Scientist: What surface does the nanobody cover on this PepSY domain-containing protein from Pseudomonadota? Here are the sequences.

Target: MKTLILTALVMAFASPAFAADKCDVPTGQWQPREALQKKLESEGWKVRSIKTEHGCYEAKALDANGKKLEAVFNPKTLESVGADSDDG

Starting nanobody: EVQLLESGGGLVQPGGSLRLSCAASGRTSSIAIMGWFRQAPGKGREFVATILIGLDIDYYGDSVKGRFTISRDNSKNTAYLQMNSLRAEDTAVYYCAARNQLSLIVNKEELYDYWGQGTQVTVSS

The two are predicted to dock like this:
């Protein structure tokens, strides 16, 4: 029941998931946004912006070939979230 | 805990094609990257291709770019490697690999969390 009900996110296919469930981190435990930017840049991301979305960091960037990257990160651990979450 | 199972290897003539499959089972929702490495006799594992799940972005090793295509079937937790225009130097054991963290560092085998058993591809006239 509980998992069936939460999909009121309507989309006809993969719905926007609830990023906040994956990050659920008290604000006082957040690392600075600059720490995430530095980490991503060291891994080859060309970071364009990092915004707060539903209790997580959302990074928008380009790879070396100009392809768009958009991913969600835990603001405490700085680990990516979308791959193991309901919110993609 | 993720298990990876490769299939589709075999013997093929130069210029031919093969399609490899890698089926993932277990806690597959944690997988952020799936990819392929290969190991020719007497050599280390060489990066072949990877796909960044959720972003539908793929990267290829220089020796296979333009000939190989990686893809994924989200409904089956399966990655595919379409290998076209095969050459003798493509002969190797092909390994599927997966990683739980999204990264643009895709070509370092030590960073992958899970590995399949390998499937042999032999290109010979």

Colleague: It covers the end of a helix, the loop after it, and neighboring strands and loops, a patch mixing acidic and hydrophobic side chains. The structures are predictions, and every verdict on binding comes from scoring their interfaces, not from measurement. Numbering is sequential along each chain, with no antibody scheme.

Initially, CDR2 places Ile57 against target Lys67 and Leu69, and Tyr59 hydrogen-bonds to target Asp63. In CDR3, Gln101, Leu102, Leu104 and Ile105 lie across the target's Glu43, Gly44, Trp45, Asp63, Leu69, Glu79 and Ser80.

Scientist: How does the variant I57S+Q101P do?

Colleague: It scores below the start and has no reliable pose. Serine is probably too small and polar to cover target Lys67 and Leu69. Proline restricts CDR3 and cannot reproduce Gln101's hydrogen bond to the target's Ser80 backbone. Either replacement could be responsible.

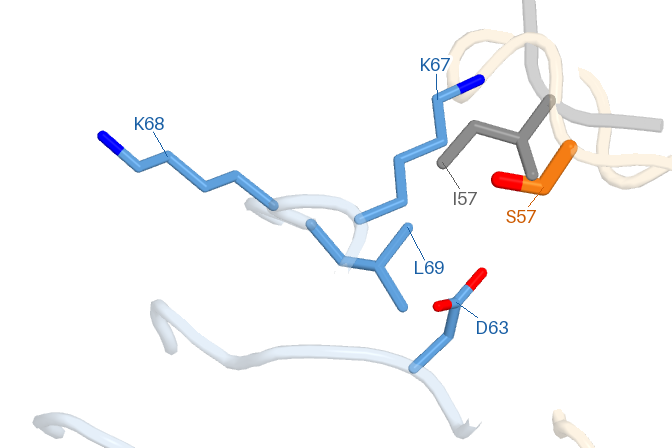
I57S near target Lys67 and Leu69, with the old side chain gray, the new one orange and target residues blue. Dashes in these pictures mark polar contacts in a single prediction; the discussion ignores those that don't recur across predictions.

Scientist: What about Q101G+S103G?

Colleague: That scores far below the start, again without a dependable pose. Gln101 rests on target Glu79 and bonds to Ser80, while Ser103 only grazes target Glu43. Two glycines remove those side chains and may leave CDR3 too flexible.

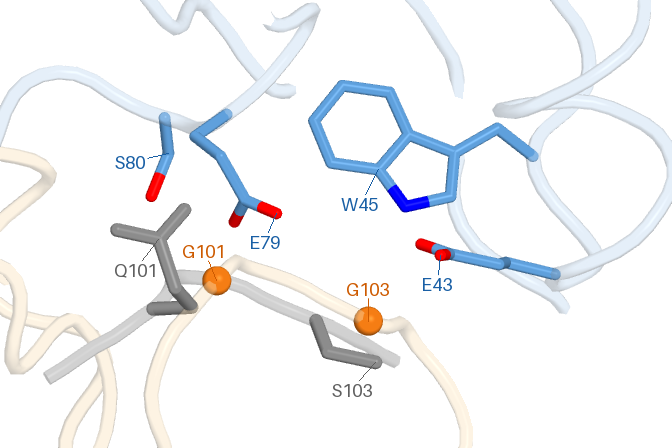
Q101G+S103G with target Glu43, Trp45, Glu79 and Ser80.

Scientist: And I31L+A32T, in CDR1?

Colleague: It scores level with the start, which stays the current lead. Neither isoleucine nor leucine at 31 holds a contact, and Thr32 adds only a faint touch on target Ser80.

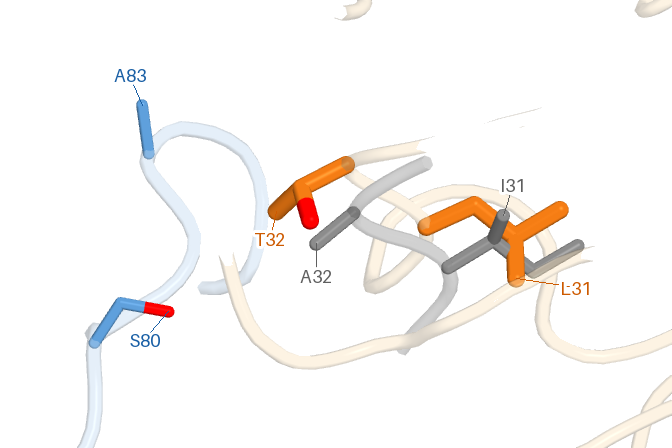
I31L+A32T with target Ser80 and Ala83.

Scientist: What happens with Y59W+I105V?

Colleague: The variant falls far below the current lead, and its placement is uncertain. Tryptophan lacks the hydroxyl that tyrosine offers target Asp63, and valine has less reach than Ile105 toward target Glu43. Both could weaken predicted binding.

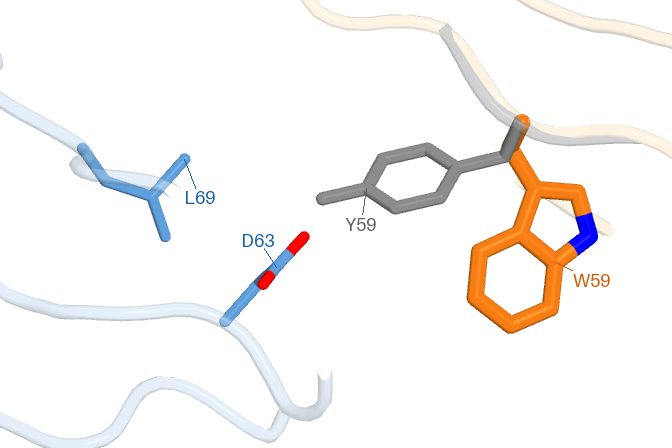
Y59W laid onto the earlier design's pose, near target Asp63 and Leu69.

Scientist: How does I31V+L55I compare?

Colleague: It scores about the same, so the current lead stays. Val31 remains out of contact. Leu55 brushes target Leu69 and Glu70, whereas Ile55 settles against Ala71. The pose shifts: binder Arg99 gains a salt bridge and Ser103 gains hydrogen bonds with target Glu43, but Gln101 leaves target Glu79 and Leu102 loses its backbone bond to Ser80. The gains and losses seem to cancel.

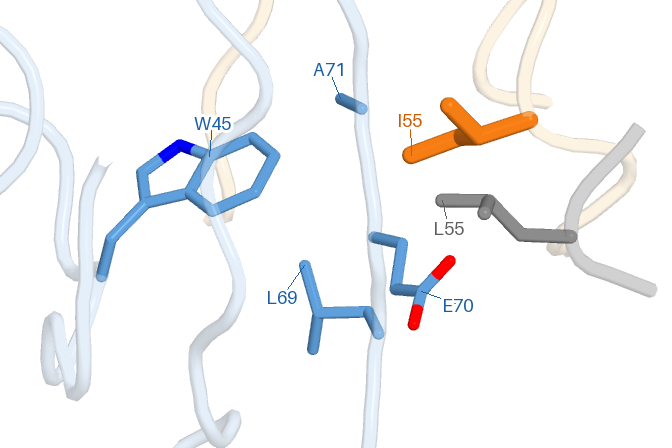
L55I with target Trp45, Leu69, Glu70 and Ala71.

Scientist: And I31L+Y59F?

Colleague: This one scores below the current lead, with no convincing pose. Phenylalanine keeps the ring but drops the hydroxyl that bonds to target Asp63. Since I31L appeared in a neutral variant, the missing hydroxyl is the likelier cause.

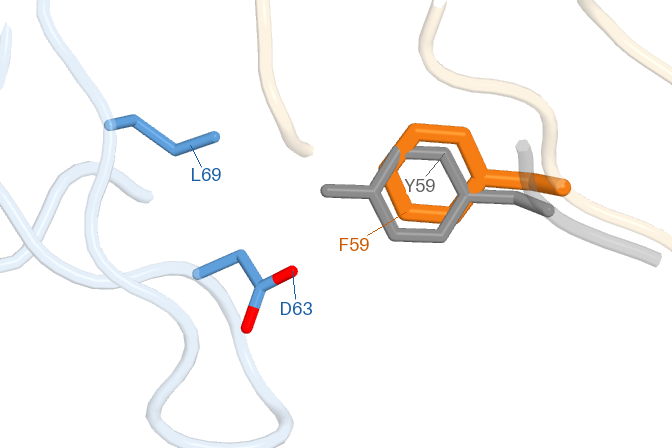
Y59F beside target Asp63 and Leu69.

Scientist: What does Q101E+I105L do?

Colleague: It scores above the start and becomes the current lead. Leu105 lies against target Glu43, as isoleucine did. Glu101 trades glutamine's contacts for a place near target Glu43 and Glu79, whose like charges should repel it. However, the pose shifts, and binder Leu104 gains a backbone-to-backbone hydrogen bond with Glu43 while Leu102 loses its bond to target Ser80. The new fit may outweigh the repulsion, though neither replacement can be credited alone.

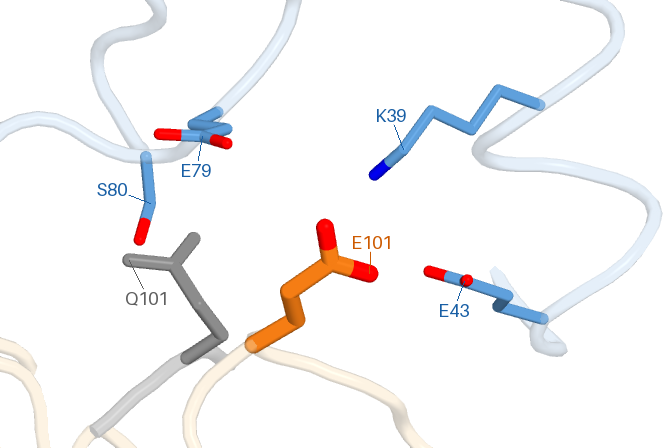
Q101E among target Lys39, Glu43, Glu79 and Ser80.

Scientist: What about G26A+S30K?

Colleague: The pair scores above the current lead, and both replacements are carried forward. Position 26 stays off the target, and Lys30 just reaches target Asp84, where serine had no contact. A positive charge may suit this acidic area, and alanine may steady CDR1, but so faint a contact explains little.

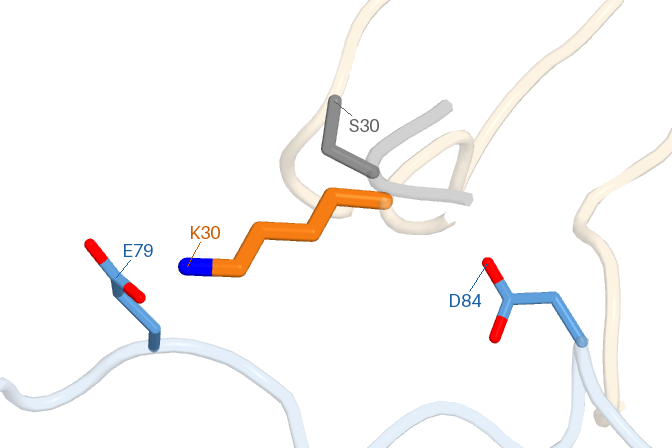
S30K with target Glu79 and Asp84.

Scientist: How does L55F+L102I fare?

Colleague: It scores far below the current lead. Phe55 sits on target Ala71, just as Leu55 now does. Leu102 touches target Trp45 and Ser80, but Ile102 keeps only Trp45. Branching nearer the backbone may fit this spot poorly, although the bulk of Phe55 could also matter.

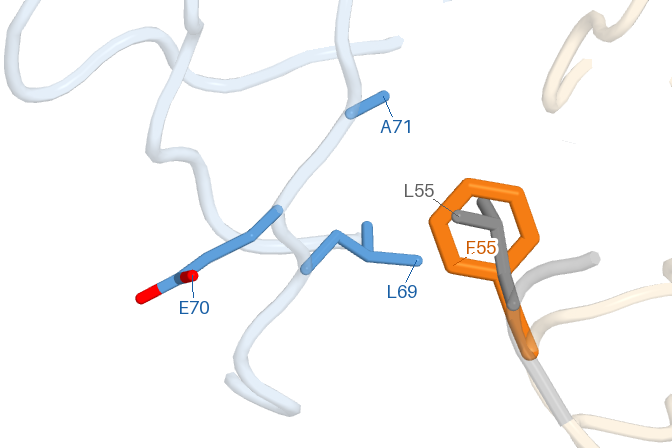
L55F beside target Leu69, Glu70 and Ala71.

Scientist: And A32G+L111Y?

Colleague: This variant scores above the current lead and takes its place. Gly32 gives up alanine's light touch on target Ser80, and position 111 in CDR3 makes no lasting contact before or after, so the effect is probably indirect. Binder Leu102 gains a backbone hydrogen bond to target Trp45. Glu101, which had settled against target Glu79 and Ser80, moves onto Glu43 despite the like charge, and Ile57 leaves target Lys67.

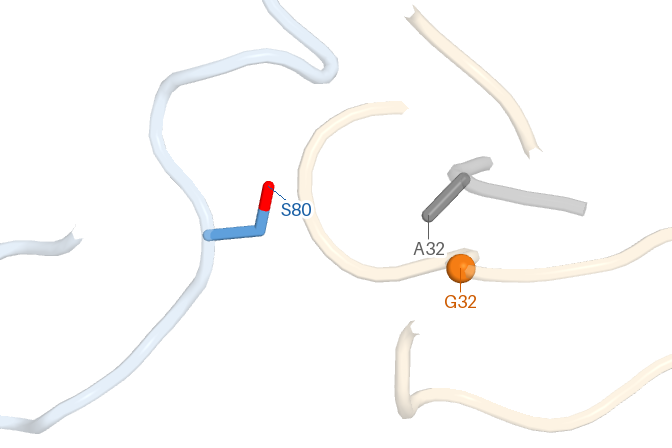
A32G near target Ser80.

Scientist: What comes of S29G+Y59L?

Colleague: It lands far below the current lead, without a trustworthy pose. Ser29 has no regular contact to lose, whereas leucine cannot make Tyr59's hydrogen bond to target Asp63. That makes position 59 the stronger suspect, though glycine could loosen CDR1.

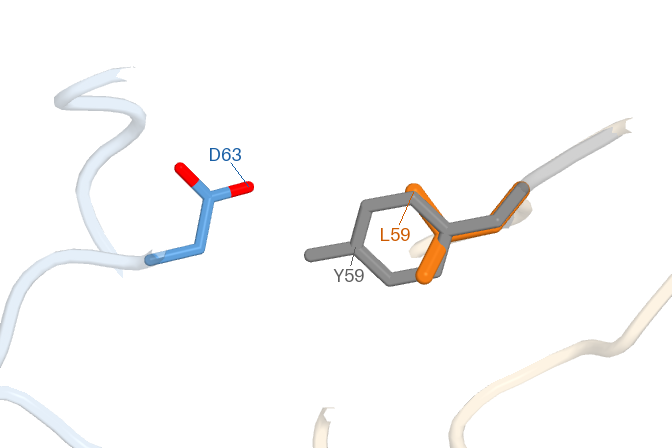
Y59L laid onto the earlier design's pose, next to target Asp63.

Scientist: How about L55Y+L102W?

Colleague: It scores below the current lead. Leu55 only skims the target, while Tyr55 reaches Ala71, Ser80, Gly82 and Ala83 and hydrogen-bonds to Ser80. Trp102 keeps the backbone bond to target Trp45 and the contact with Ser80, but loses leucine's packing against Trp45. The added contacts may not make up for that loss.

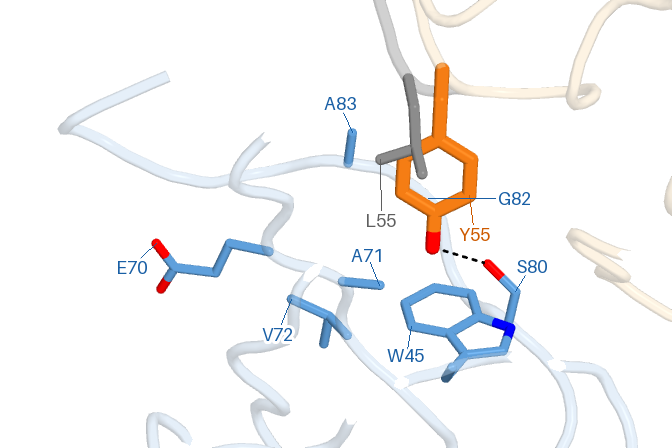
L55Y with target Ala71, Ser80, Gly82 and Ala83.

Scientist: And L102W+L105R?

Colleague: That pair scores far below the current lead. Here Trp102 keeps leucine's contacts and adds target Ala71 and Phe73. Arg105 keeps target Glu43 and Gly44 and adds hydrogen bonds to the backbone of Ser42 and Glu43. The contacts do not explain the drop, and show that a busier interface need not score higher.

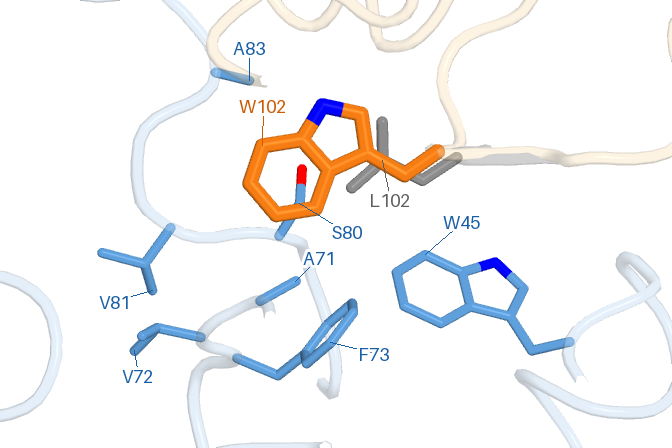
L102W among target Trp45, Ala71, Phe73 and Ser80.

Scientist: Where does L55F+E101P come out?

Colleague: Far below the current lead. Phe55 lies more fully on the target's strand, at Leu69, Glu70 and Ala71. Pro101 still touches target Glu43, but loses the salt bridge that Glu101 makes to target Lys39 in the current lead. That loss, or a stiffer CDR3, may outweigh relief from the like charge, though Phe55 could share the blame.

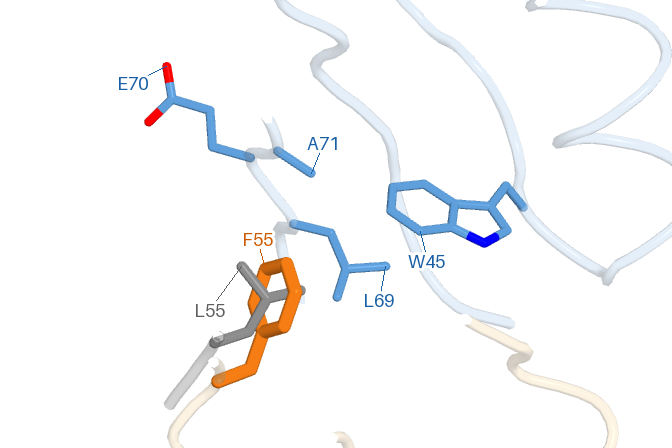
L55F with target Trp45, Leu69, Glu70 and Ala71.

Scientist: What about Y59M+L102F?

Colleague: It scores far below the current lead, and no clear pose emerges. Methionine has no hydroxyl for target Asp63, and phenylalanine may be too broad for leucine's place by target Trp45 and Ser80. Their effects cannot be separated.

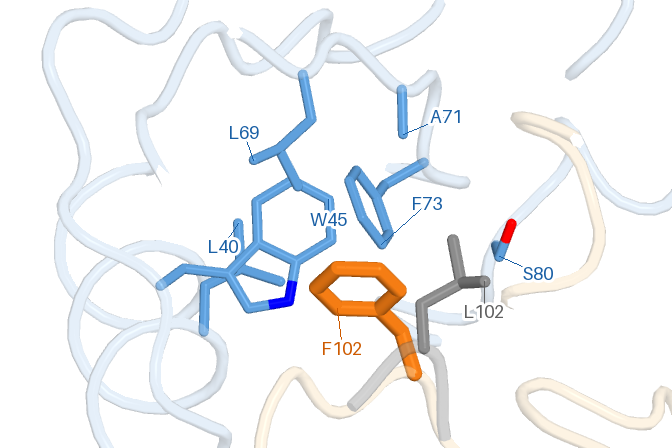
L102F laid onto the earlier design's pose, among target Trp45, Ala71, Phe73 and Ser80.

Scientist: How does S103H+L104N do?

Colleague: The score falls far below that of the current lead, with the pose unresolved. Ser103 hydrogen-bonds to both the backbone and side chain of target Glu43, an arrangement the larger histidine may disrupt. Leu104 nestles among target Gly44, Trp45, Asp63 and Leu69, a largely nonpolar spot that probably suits asparagine poorly.

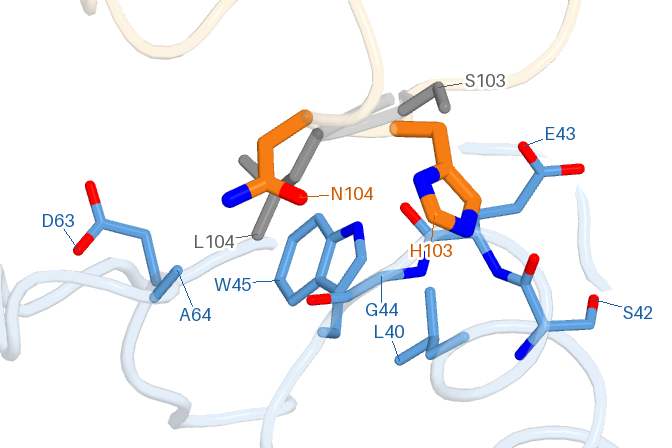
S103H+L104N laid onto the earlier design's pose, by target Glu43, Gly44, Trp45 and Asp63.

Scientist: And R99H+L102I?

Colleague: It scores below the current lead. Arg99's salt bridge to target Glu43 becomes a hydrogen bond from the shorter, mostly neutral histidine, and binder Glu101 no longer sits close to that charge. Ile102 retains leucine's contacts, so the lost salt bridge is the more visible explanation.

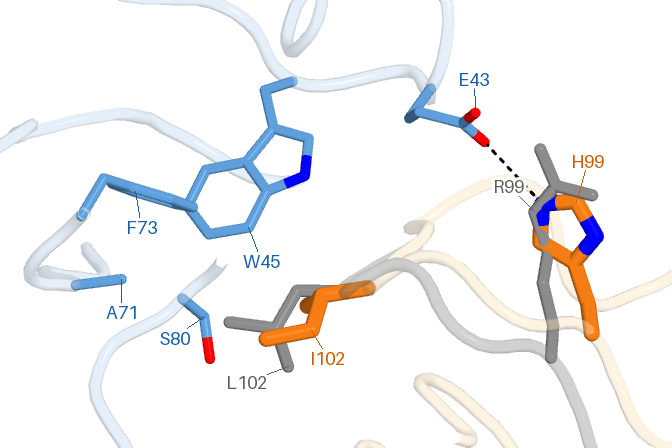
R99H+L102I with target Glu43, Trp45 and Ser80.

Scientist: What does E101Y+L102I give?

Colleague: A score below the current lead. Tyr101 rests on target Glu43 but cannot form a salt bridge with Lys39. Ile102 keeps target Ser80 and loses both its packing and its backbone bond with Trp45. Binder Arg99's salt bridge and Ser103's bond to the Glu43 side chain also vanish, suggesting that these CDR3 contacts depend on one another.

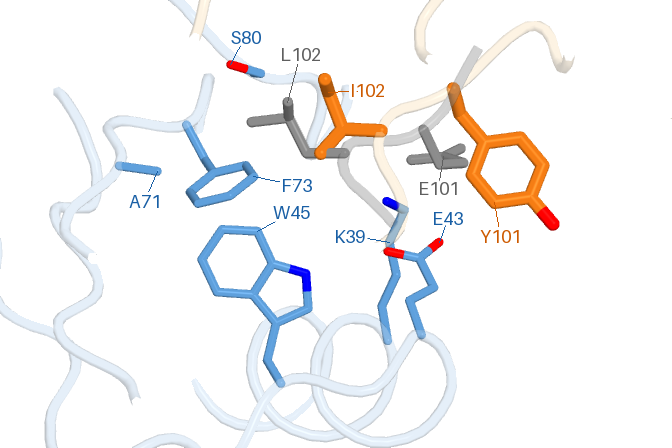
E101Y+L102I with target Lys39, Glu43, Trp45 and Ser80.

Scientist: Which design is best overall?

Colleague: The one carrying G26A+S30K+A32G+Q101E+I105L+L111Y. It scores far above the start, and its predicted interface is moderately confident.

Final nanobody: EVQLLESGGGLVQPGGSLRLSCAASARTSKIGIMGWFRQAPGKGREFVATILIGLDIDYYGDSVKGRFTISRDNSKNTAYLQMNSLRAEDTAVYYCAARNELSLLVNKEEYYDYWGQGTQVTVSS

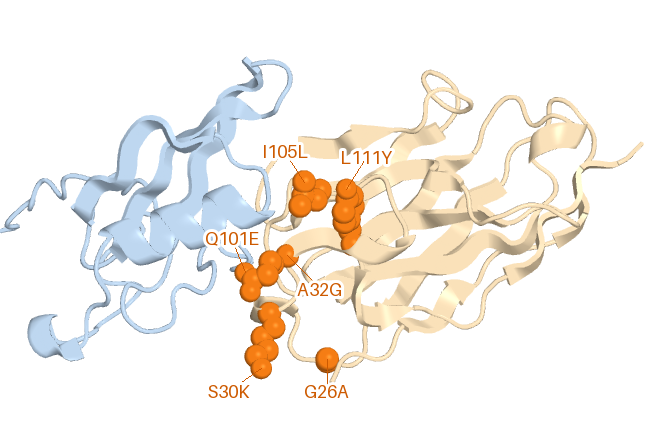
The whole final complex, with the target pale blue, the binder pale orange and side chains that differ from the start as orange spheres.

Scientist: So what does this target want from a binder?

Colleague: The predictions favor a CDR3 fitted around the target's Glu43, Gly44 and Trp45. At its polar edge, binder Arg99 pairs with Glu43, a small Ser103 hydrogen-bonds to it, and Glu101 pairs with target Lys39. Leucines supply the packing: 102 on target Trp45 and Ser80, 104 between Trp45 and Leu69, and 105 on Glu43 and Gly44. The backbones of 102 and 104 add hydrogen bonds. In CDR2, the predictions favor a hydrophobic Ile57 on target Leu69 and Tyr59 with its hydroxyl toward Asp63.

They disfavor replacing Tyr59, aromatic rings at 55, isoleucine or aromatics at 102, proline, glycine or tyrosine at 101, and a polar residue at 104. Every replacement comes paired with another, so these preferences are inferences. CDR1 and position 111 seem to offer more freedom, and changes there can improve predicted binding with little direct contact.